An arginine on one helix of the target stands at the edge of a hydrophobic patch, offering a binder both a positive charge and a long carbon stalk to lean on. The target is a VapC family toxin from a type II toxin-antitoxin system of a Deltaproteobacteria bacterium, and the binder is a 116-residue nanobody. Every structure and every change in binding described here is computed, and none is confirmed by measurement.

Target sequence: MIFVDSNIPMYAAGKPSEFKEACIQFLLKIEQLKVQAASSVEVLQEILHRFYALRRLQEGVEVYQRFRALPLHFFEIKVEDLDEAKEILISSHHLSSRDAIHLAVMRRNKINKIVTYDRGFLNVKALKVLLPHQV

Starting nanobody: QVQLQESGGGLVQAGGSLRLSCAASGNISNYLTVGWYRQAPGKEREFVAGIIFDSTMYADSVKGRFTISRDNAKNTVYLQMNSLKPEDTAVYYCAAYDSDNEEYYWGQGTQVTVSS

Folding the sequences together gives this model.
Amino acid sequence: MIFVDSNIPMYAAGKPSEFKEACIQFLLKIEQLKVQAASSVEVLQEILHRFYALRRLQEGVEVYQRFRALPLHFFEIKVEDLDEAKEILISSHHLSSRDAIHLAVMRRNKINKIVTYDRGFLNVKALKVLLPHQV
Amino acid sequence: QVQLQESGGGLVQAGGSLRLSCAASGNISNYLTVGWYRQAPGKEREFVAGIIFDSTMYADSVKGRFTISRDNAKNTVYLQMNSLKPEDTAVYYCAAYDSDNEEYYWGQGTQVTVSS
């Protein structure tokens, strides 16, 4: 099972590029059930937050709706995930608070693969970091 | 509670055209995804066409000949099939995923037969 980071649906919804095409091809594998994938409600929140901050909320709602419609599981966030994310941030300088939450959710659910363009995850032990085309 | 009804299949000469329709009804989620698949006798079901975000995607075997489109007002997805070949002969299914219930729904299928 592979965890899908927020930059994947954001590139898929973005302007034409090789990154968009790679993300679309990867998301198609999820739709075809060729890849078992998950994400989290924090990823959904991140999409809304980023577009709201950019004053592009309507585009953010569309990205949210498209991503939410895919056949992947969205994990809830628990207080214990935030407790672990806090410890990750204390011990690591490479992850943002949101990325630390993603890692905590992945660990609680025994997921050790992530598809992302975020290089900060490369420093995490026992984590397989994949680009969309490598899936 | 999502129901899919395919229509528009039939017998057609090679080089001909057909347009398939898939109408969705019932308890339709705002997060529903629809795509086209086909299964030839003795073969596994294969992807034909889908809409991912704002992109249309096609199997290599149909690219340039088939066109998927959506009418959101009618909750209907279409597959325009042009330049049909005998190898396009299959039962064509539409499929939808309801993310609220985490359930896949399949239509009954519509037979497409392309004679030489």

Residues are numbered sequentially along each chain, not by an antibody scheme, which makes that arginine R66. The starting nanobody meets the site with its three binding loops, CDR1, CDR2 and CDR3, and with part of its framework.

## S99G

Is the S99G candidate, altered in CDR3, worth pursuing for binding?

Yes, it is predicted to bind better than the starting design. The serine hydrogen-bonds to the target's R68, backbone included, and rests against A69. Glycine bonds to R68 through its own backbone, while the binder's Y97 picks up the contact with A69. Removing the side chain may let the loop settle more comfortably. S99G is carried forward.

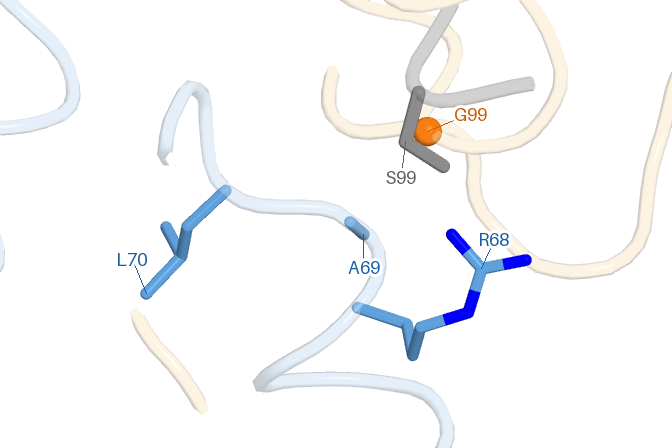
S99G beside target residues R68, A69 and L70, with the old side chain in gray, the new residue in orange and the target's residues in blue. Each close-up shows one of several predicted models, with close polar atoms joined by dashes; some don't hold up in repeat predictions, and the text doesn't count them.

## I52W

Would I52W, in CDR2, impair recognition of the target?

Yes, predicted recognition is far worse than for the best design so far. The isoleucine lies against I24, L27, L28 and E31 along one target helix. With tryptophan, no reliable binding arrangement emerges, possibly because the double ring is too bulky for that space. I52 stays.

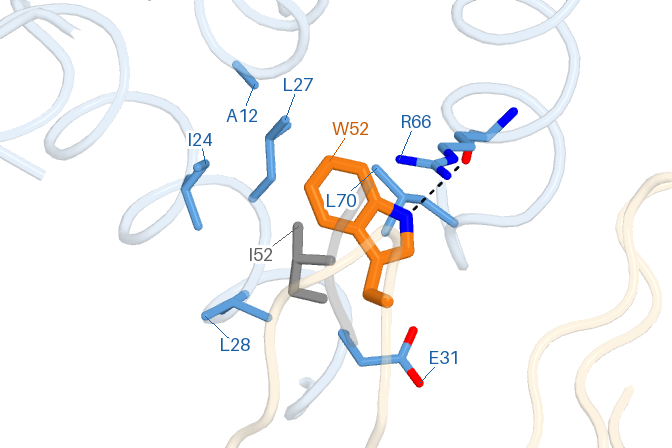
I52W among target residues I24, L27, L28 and E31.

## D54T

After D54T in CDR2, how well does the nanobody bind?

It is expected to bind much less well. The aspartate forms a salt bridge with the target's K20, which neutral threonine cannot do. The lost charge is a plausible cause, though the candidate's placement is too uncertain to show it. The mutation is dropped.

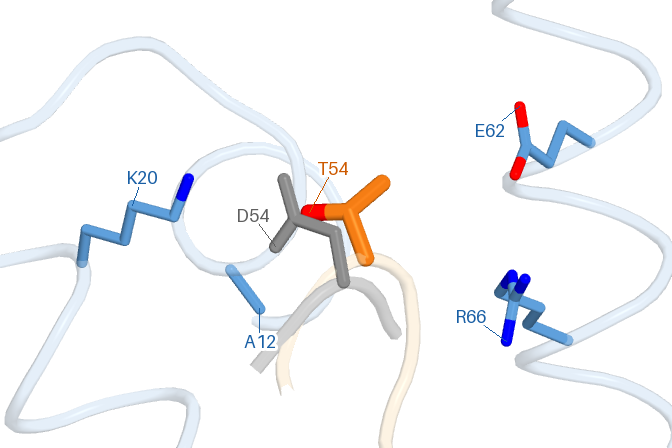
D54T with target residues A12, K20, E62 and R66.

## Y31V

Is Y31V, in CDR1, worth pursuing?

No, its modelled binding is weaker. The tyrosine spreads across the target's Y64, Q65, R68 and A69, whereas valine makes no lasting contact and seems too short to span that surface. The binder's E102 newly touches the target's H73 without making up the difference, so Y31 remains.

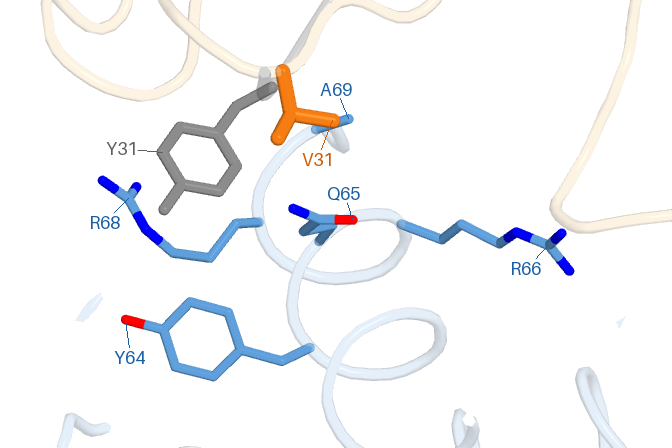
Y31V near target residues Y64, Q65, R68 and A69.

## Y104R

Is it true that Y104R, in CDR3, would impair recognition?

No, recognition is predicted to improve. The tyrosine hydrogen-bonds to the backbone of the target's E31 and leans on L33 and P71. Arginine gives up that packing but keeps the hydrogen bond and adds a salt bridge with E31. Pairing with the acidic side chain appears to be the better bargain, even though the binder's F53 loses touch with the target's V63. Y104R joins S99G in the best design so far.

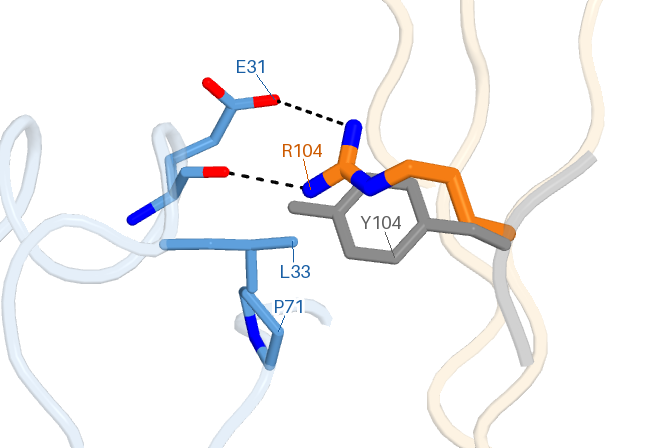
Y104R next to target residues E31, L33 and P71.

## F53L

How well does the nanobody bind after F53L in CDR2?

Far less well, according to the prediction. The phenylalanine nestles among the target's P9, A12, A13, L27, R66 and F67, a largely hydrophobic pocket. Leucine reaches only A12, A13 and R66, which suggests that being hydrophobic is not enough without the right size and shape. F53 is retained.

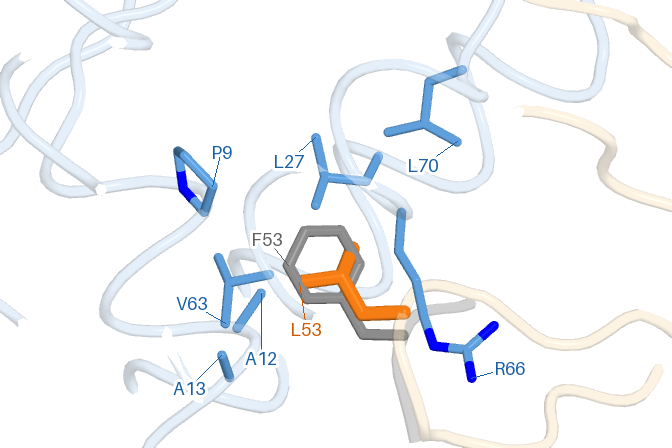
F53L amid target residues P9, A12, A13, L27 and R66.

## S55N

Is the CDR2 mutation S55N worth pursuing?

Not for binding, which is computed to be about the same. Serine and asparagine both rest on the target's I24. Next door, the binder's D54 switches its salt bridge from the target's K20 to R66, and the binder's Y37 gains a hydrogen bond to the backbone of the target's E31. These shifts apparently even out, and S55 stays.

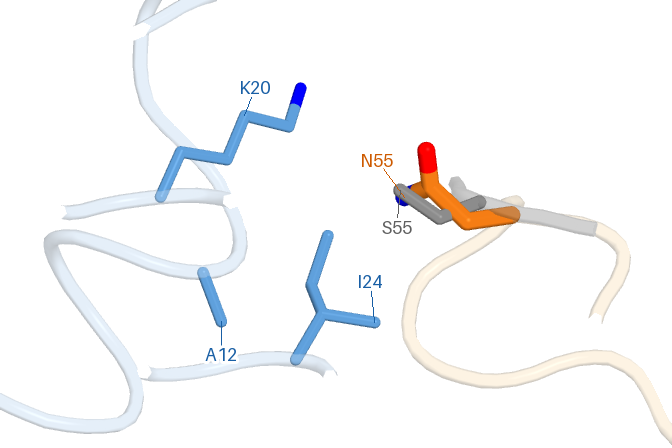
S55N alongside target residues A12, K20 and I24.

## N101T

Would N101T, in CDR3, impair recognition of the target?

No, modelled recognition improves. Neither asparagine nor threonine holds a steady contact with the target, so contacts at this position do not explain the gain. Over in CDR1, however, the backbones of N30 and L32 now hydrogen-bond to the target's R66, hinting at an indirect effect on how the nanobody sits. N101T is carried forward with S99G and Y104R.

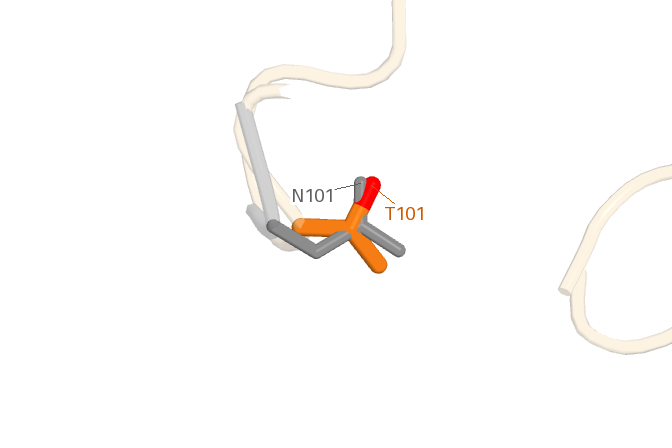
N101T, with no target residue near enough to be drawn.

## R104Y

After R104Y puts the original tyrosine back into CDR3, how well does the nanobody bind?

It is predicted to bind far less well than the best design so far. Both residues touch the target's L33 and hydrogen-bond to the backbone of E31. Tyrosine regains P71 but forfeits the salt bridge with E31, and the binder's L32 loses its backbone bond to the target's R66. This again points to the value of the charge pair, and R104 is kept.

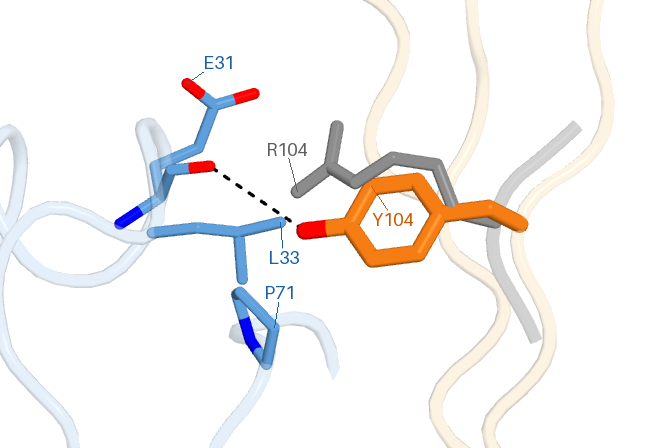
R104Y with target residues E31, L33 and P71.

## Y97L

Is the Y97L candidate, altered in CDR3, worth pursuing for binding?

No, its computed binding is far worse. The tyrosine covers the target's A69, L70 and P71, where a helix runs into a loop. Aromatic rings often stack well on proline, and leucine has no such flat face. That explanation is tentative, since the candidate cannot be placed on the target with confidence. Y97 stays.

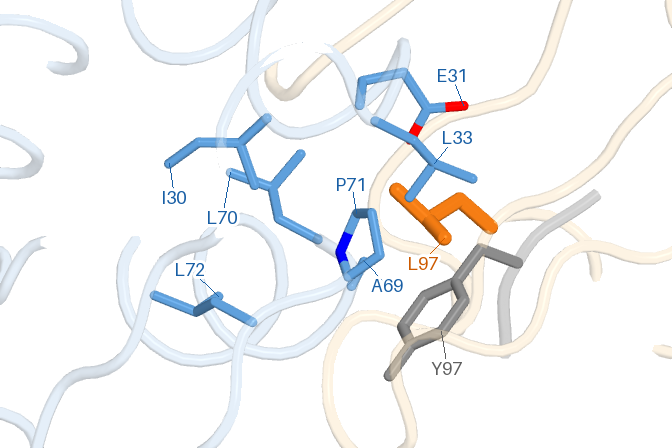
Y97L laid onto the earlier design's pose, near target residues A69, L70 and P71.

## T33S

Is it true that T33S, in CDR1, would impair recognition?

Yes, the predicted impairment is large. The threonine both hydrogen-bonds to the backbone of the target's A69 and presses against that residue. Serine keeps the hydroxyl but lacks the methyl group, and no dependable complex is found. The methyl may supply packing while holding the hydroxyl in position. T33 is retained.

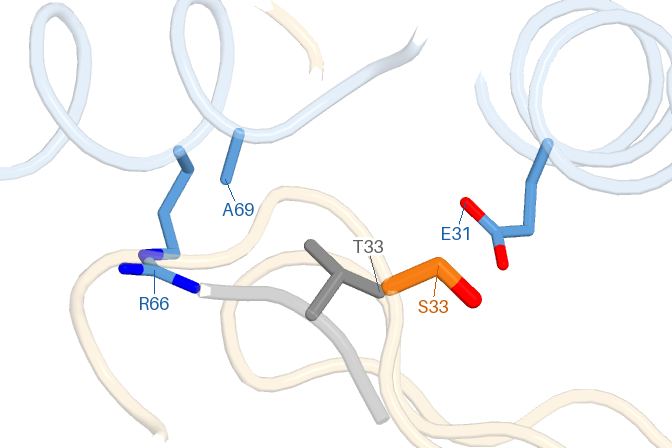
T33S superimposed on the earlier design's pose, with target residues E31, R66 and A69.

## F53Y

After F53Y in CDR2, how well does the nanobody bind?

Much less well, by prediction. Tyrosine adds only a hydroxyl, yet the ring leaves the pocket around the target's P9, A12, A13, L27 and F67 and lies against Q65 and R66. Burying a polar group there is probably costly. The binder's N30 and L32 also lose their backbone bonds to the target's R66, and new contacts from the binder's Y37 and I52 do not compensate. The mutation is dropped.

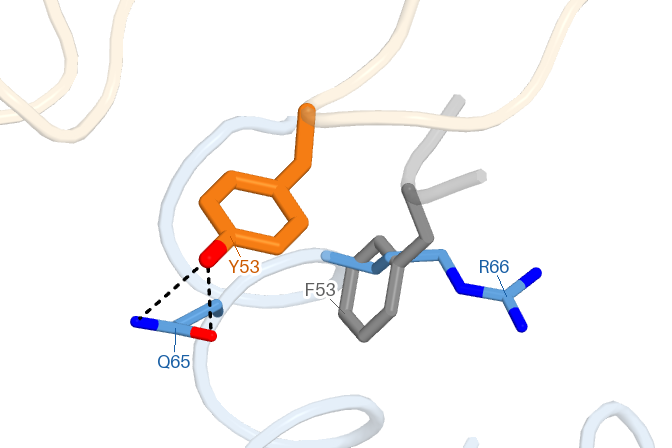
F53Y by target residues Q65 and R66, with the old binder laid onto the new pose.

## Y97Q

Is Y97Q, in CDR3, worth pursuing?

No, it is expected to bind far worse. Glutamine still touches the target's L70 and P71 but lets go of A69, and CDR1 loses its backbone bonds to the target's R66. The binder's Y37 and E102 gain hydrogen bonds without rescuing it. Taken with Y97L, this suggests that the position needs a broad ring, which neither an aliphatic nor a polar chain replaces. Y97 remains.

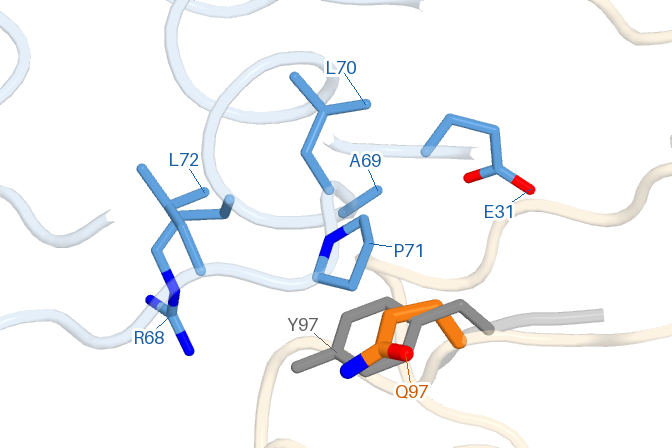
Y97Q beside target residues A69, L70 and P71.

## Y31P

Would Y31P, in CDR1, impair recognition of the target?

Yes, modelled recognition is poorer. Where tyrosine covers the target's Y64, Q65, R68 and A69, proline only grazes Q65 and A69. The binder's N30, L32 and T33 all lose their hydrogen bonds to the target, although its Y37 and E102 gain others. As with valine, the missing aromatic ring is a likely cause, and proline's rigid backbone may also distort the loop. Y31 is kept.

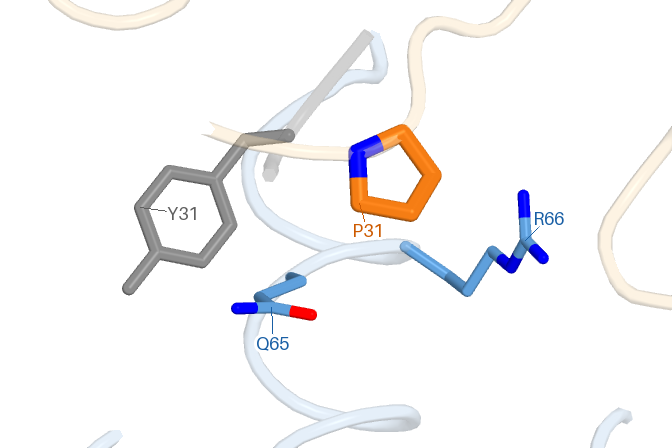
Y31P near target residues Q65 and R66, with the old binder superimposed on the new pose.

## N30L

How well does the nanobody bind after N30L in CDR1?

It is predicted to bind less well. The asparagine rests on the target's Q65, and its backbone hydrogen-bonds to R66. Leucine holds neither contact, and the binder's neighboring Y31 slips off the target's Y64, R68 and A69, so N30 may help to position the loop. New contacts between the binder's E102 and the target's H73 do not offset this, and N30 stays.

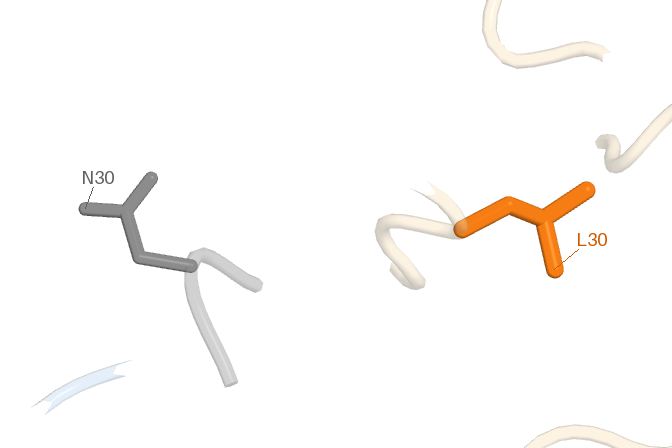
N30L, with the old binder laid onto the new pose and no target residue close enough to be drawn.

## F53W

Is the F53W candidate, altered in CDR2, worth pursuing for binding?

No, computed binding is far worse. Phenylalanine fits the pocket around the target's A12, A13, L27 and F67, whereas tryptophan yields no trustworthy placement and may simply be too large. Together with the leucine and tyrosine results, this implies a pocket that is selective for size, shape and polarity. F53 is retained.

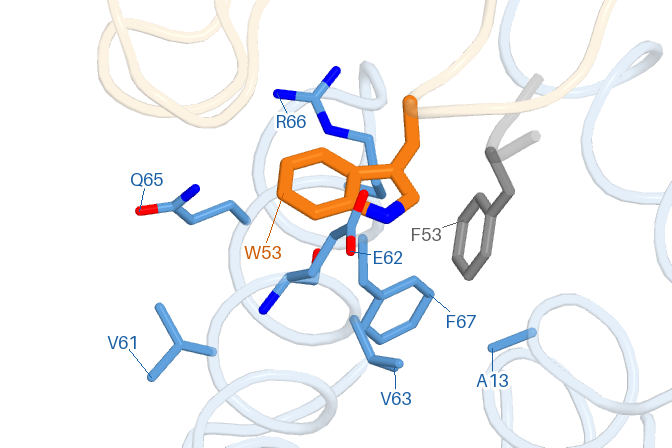
F53W laid onto the earlier design's pose, among target residues A13, V63, R66 and F67.

## The design and its target

The best design overall carries S99G, N101T and Y104R, all in CDR3. It is predicted to bind far better than the starting nanobody, and its interface is modelled with confidence.

Final nanobody: QVQLQESGGGLVQAGGSLRLSCAASGNISNYLTVGWYRQAPGKEREFVAGIIFDSTMYADSVKGRFTISRDNAKNTVYLQMNSLKPEDTAVYYCAAYDGDTEERYWGQGTQVTVSS

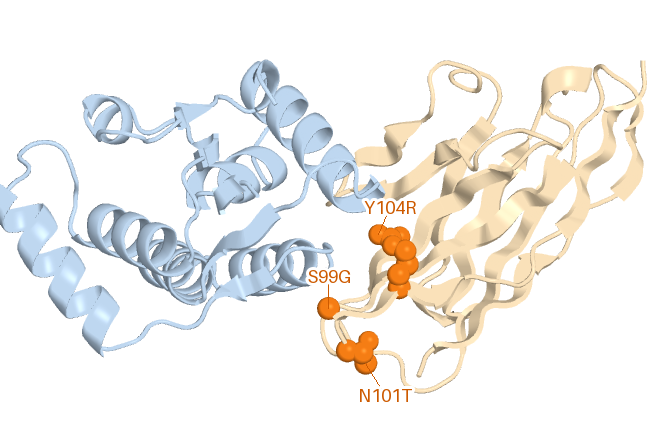
The whole final complex, with the target in pale blue, the binder in pale orange and the side chains that differ from the start as orange spheres.

What does this target want from a binder?

The predictions favor closely fitted hydrophobic side chains in CDR2: phenylalanine at 53 for the pocket beside the target's R66, and isoleucine at 52 for the helix bearing I24, L27 and L28, which the binder's F47 and M57 also touch. They favor tyrosines at binder positions 31 and 97, lying over the target's surface from Y64 to P71.

Among polar contacts, they favor arginine at binder position 104 opposite the target's E31, and aspartate at 54 within reach of the target's K20 or R66. In CDR1, they prefer asparagine at 30 and threonine at 33, with the loop hydrogen-bonded to the target's R66 and A69. In CDR3, they prefer glycine at 99 and threonine at 101, the latter apparently acting indirectly. Position 55 accepts serine or asparagine about equally.

They argue against tryptophan at binder positions 52 and 53, a smaller or more polar side chain at 53, removing the charge at 54 or 104, and giving up the aromatic ring at 31 or 97. Even conservative mutations call for care here, since adding a hydroxyl at 53 or removing a methyl at 33 brings a large loss in predicted binding.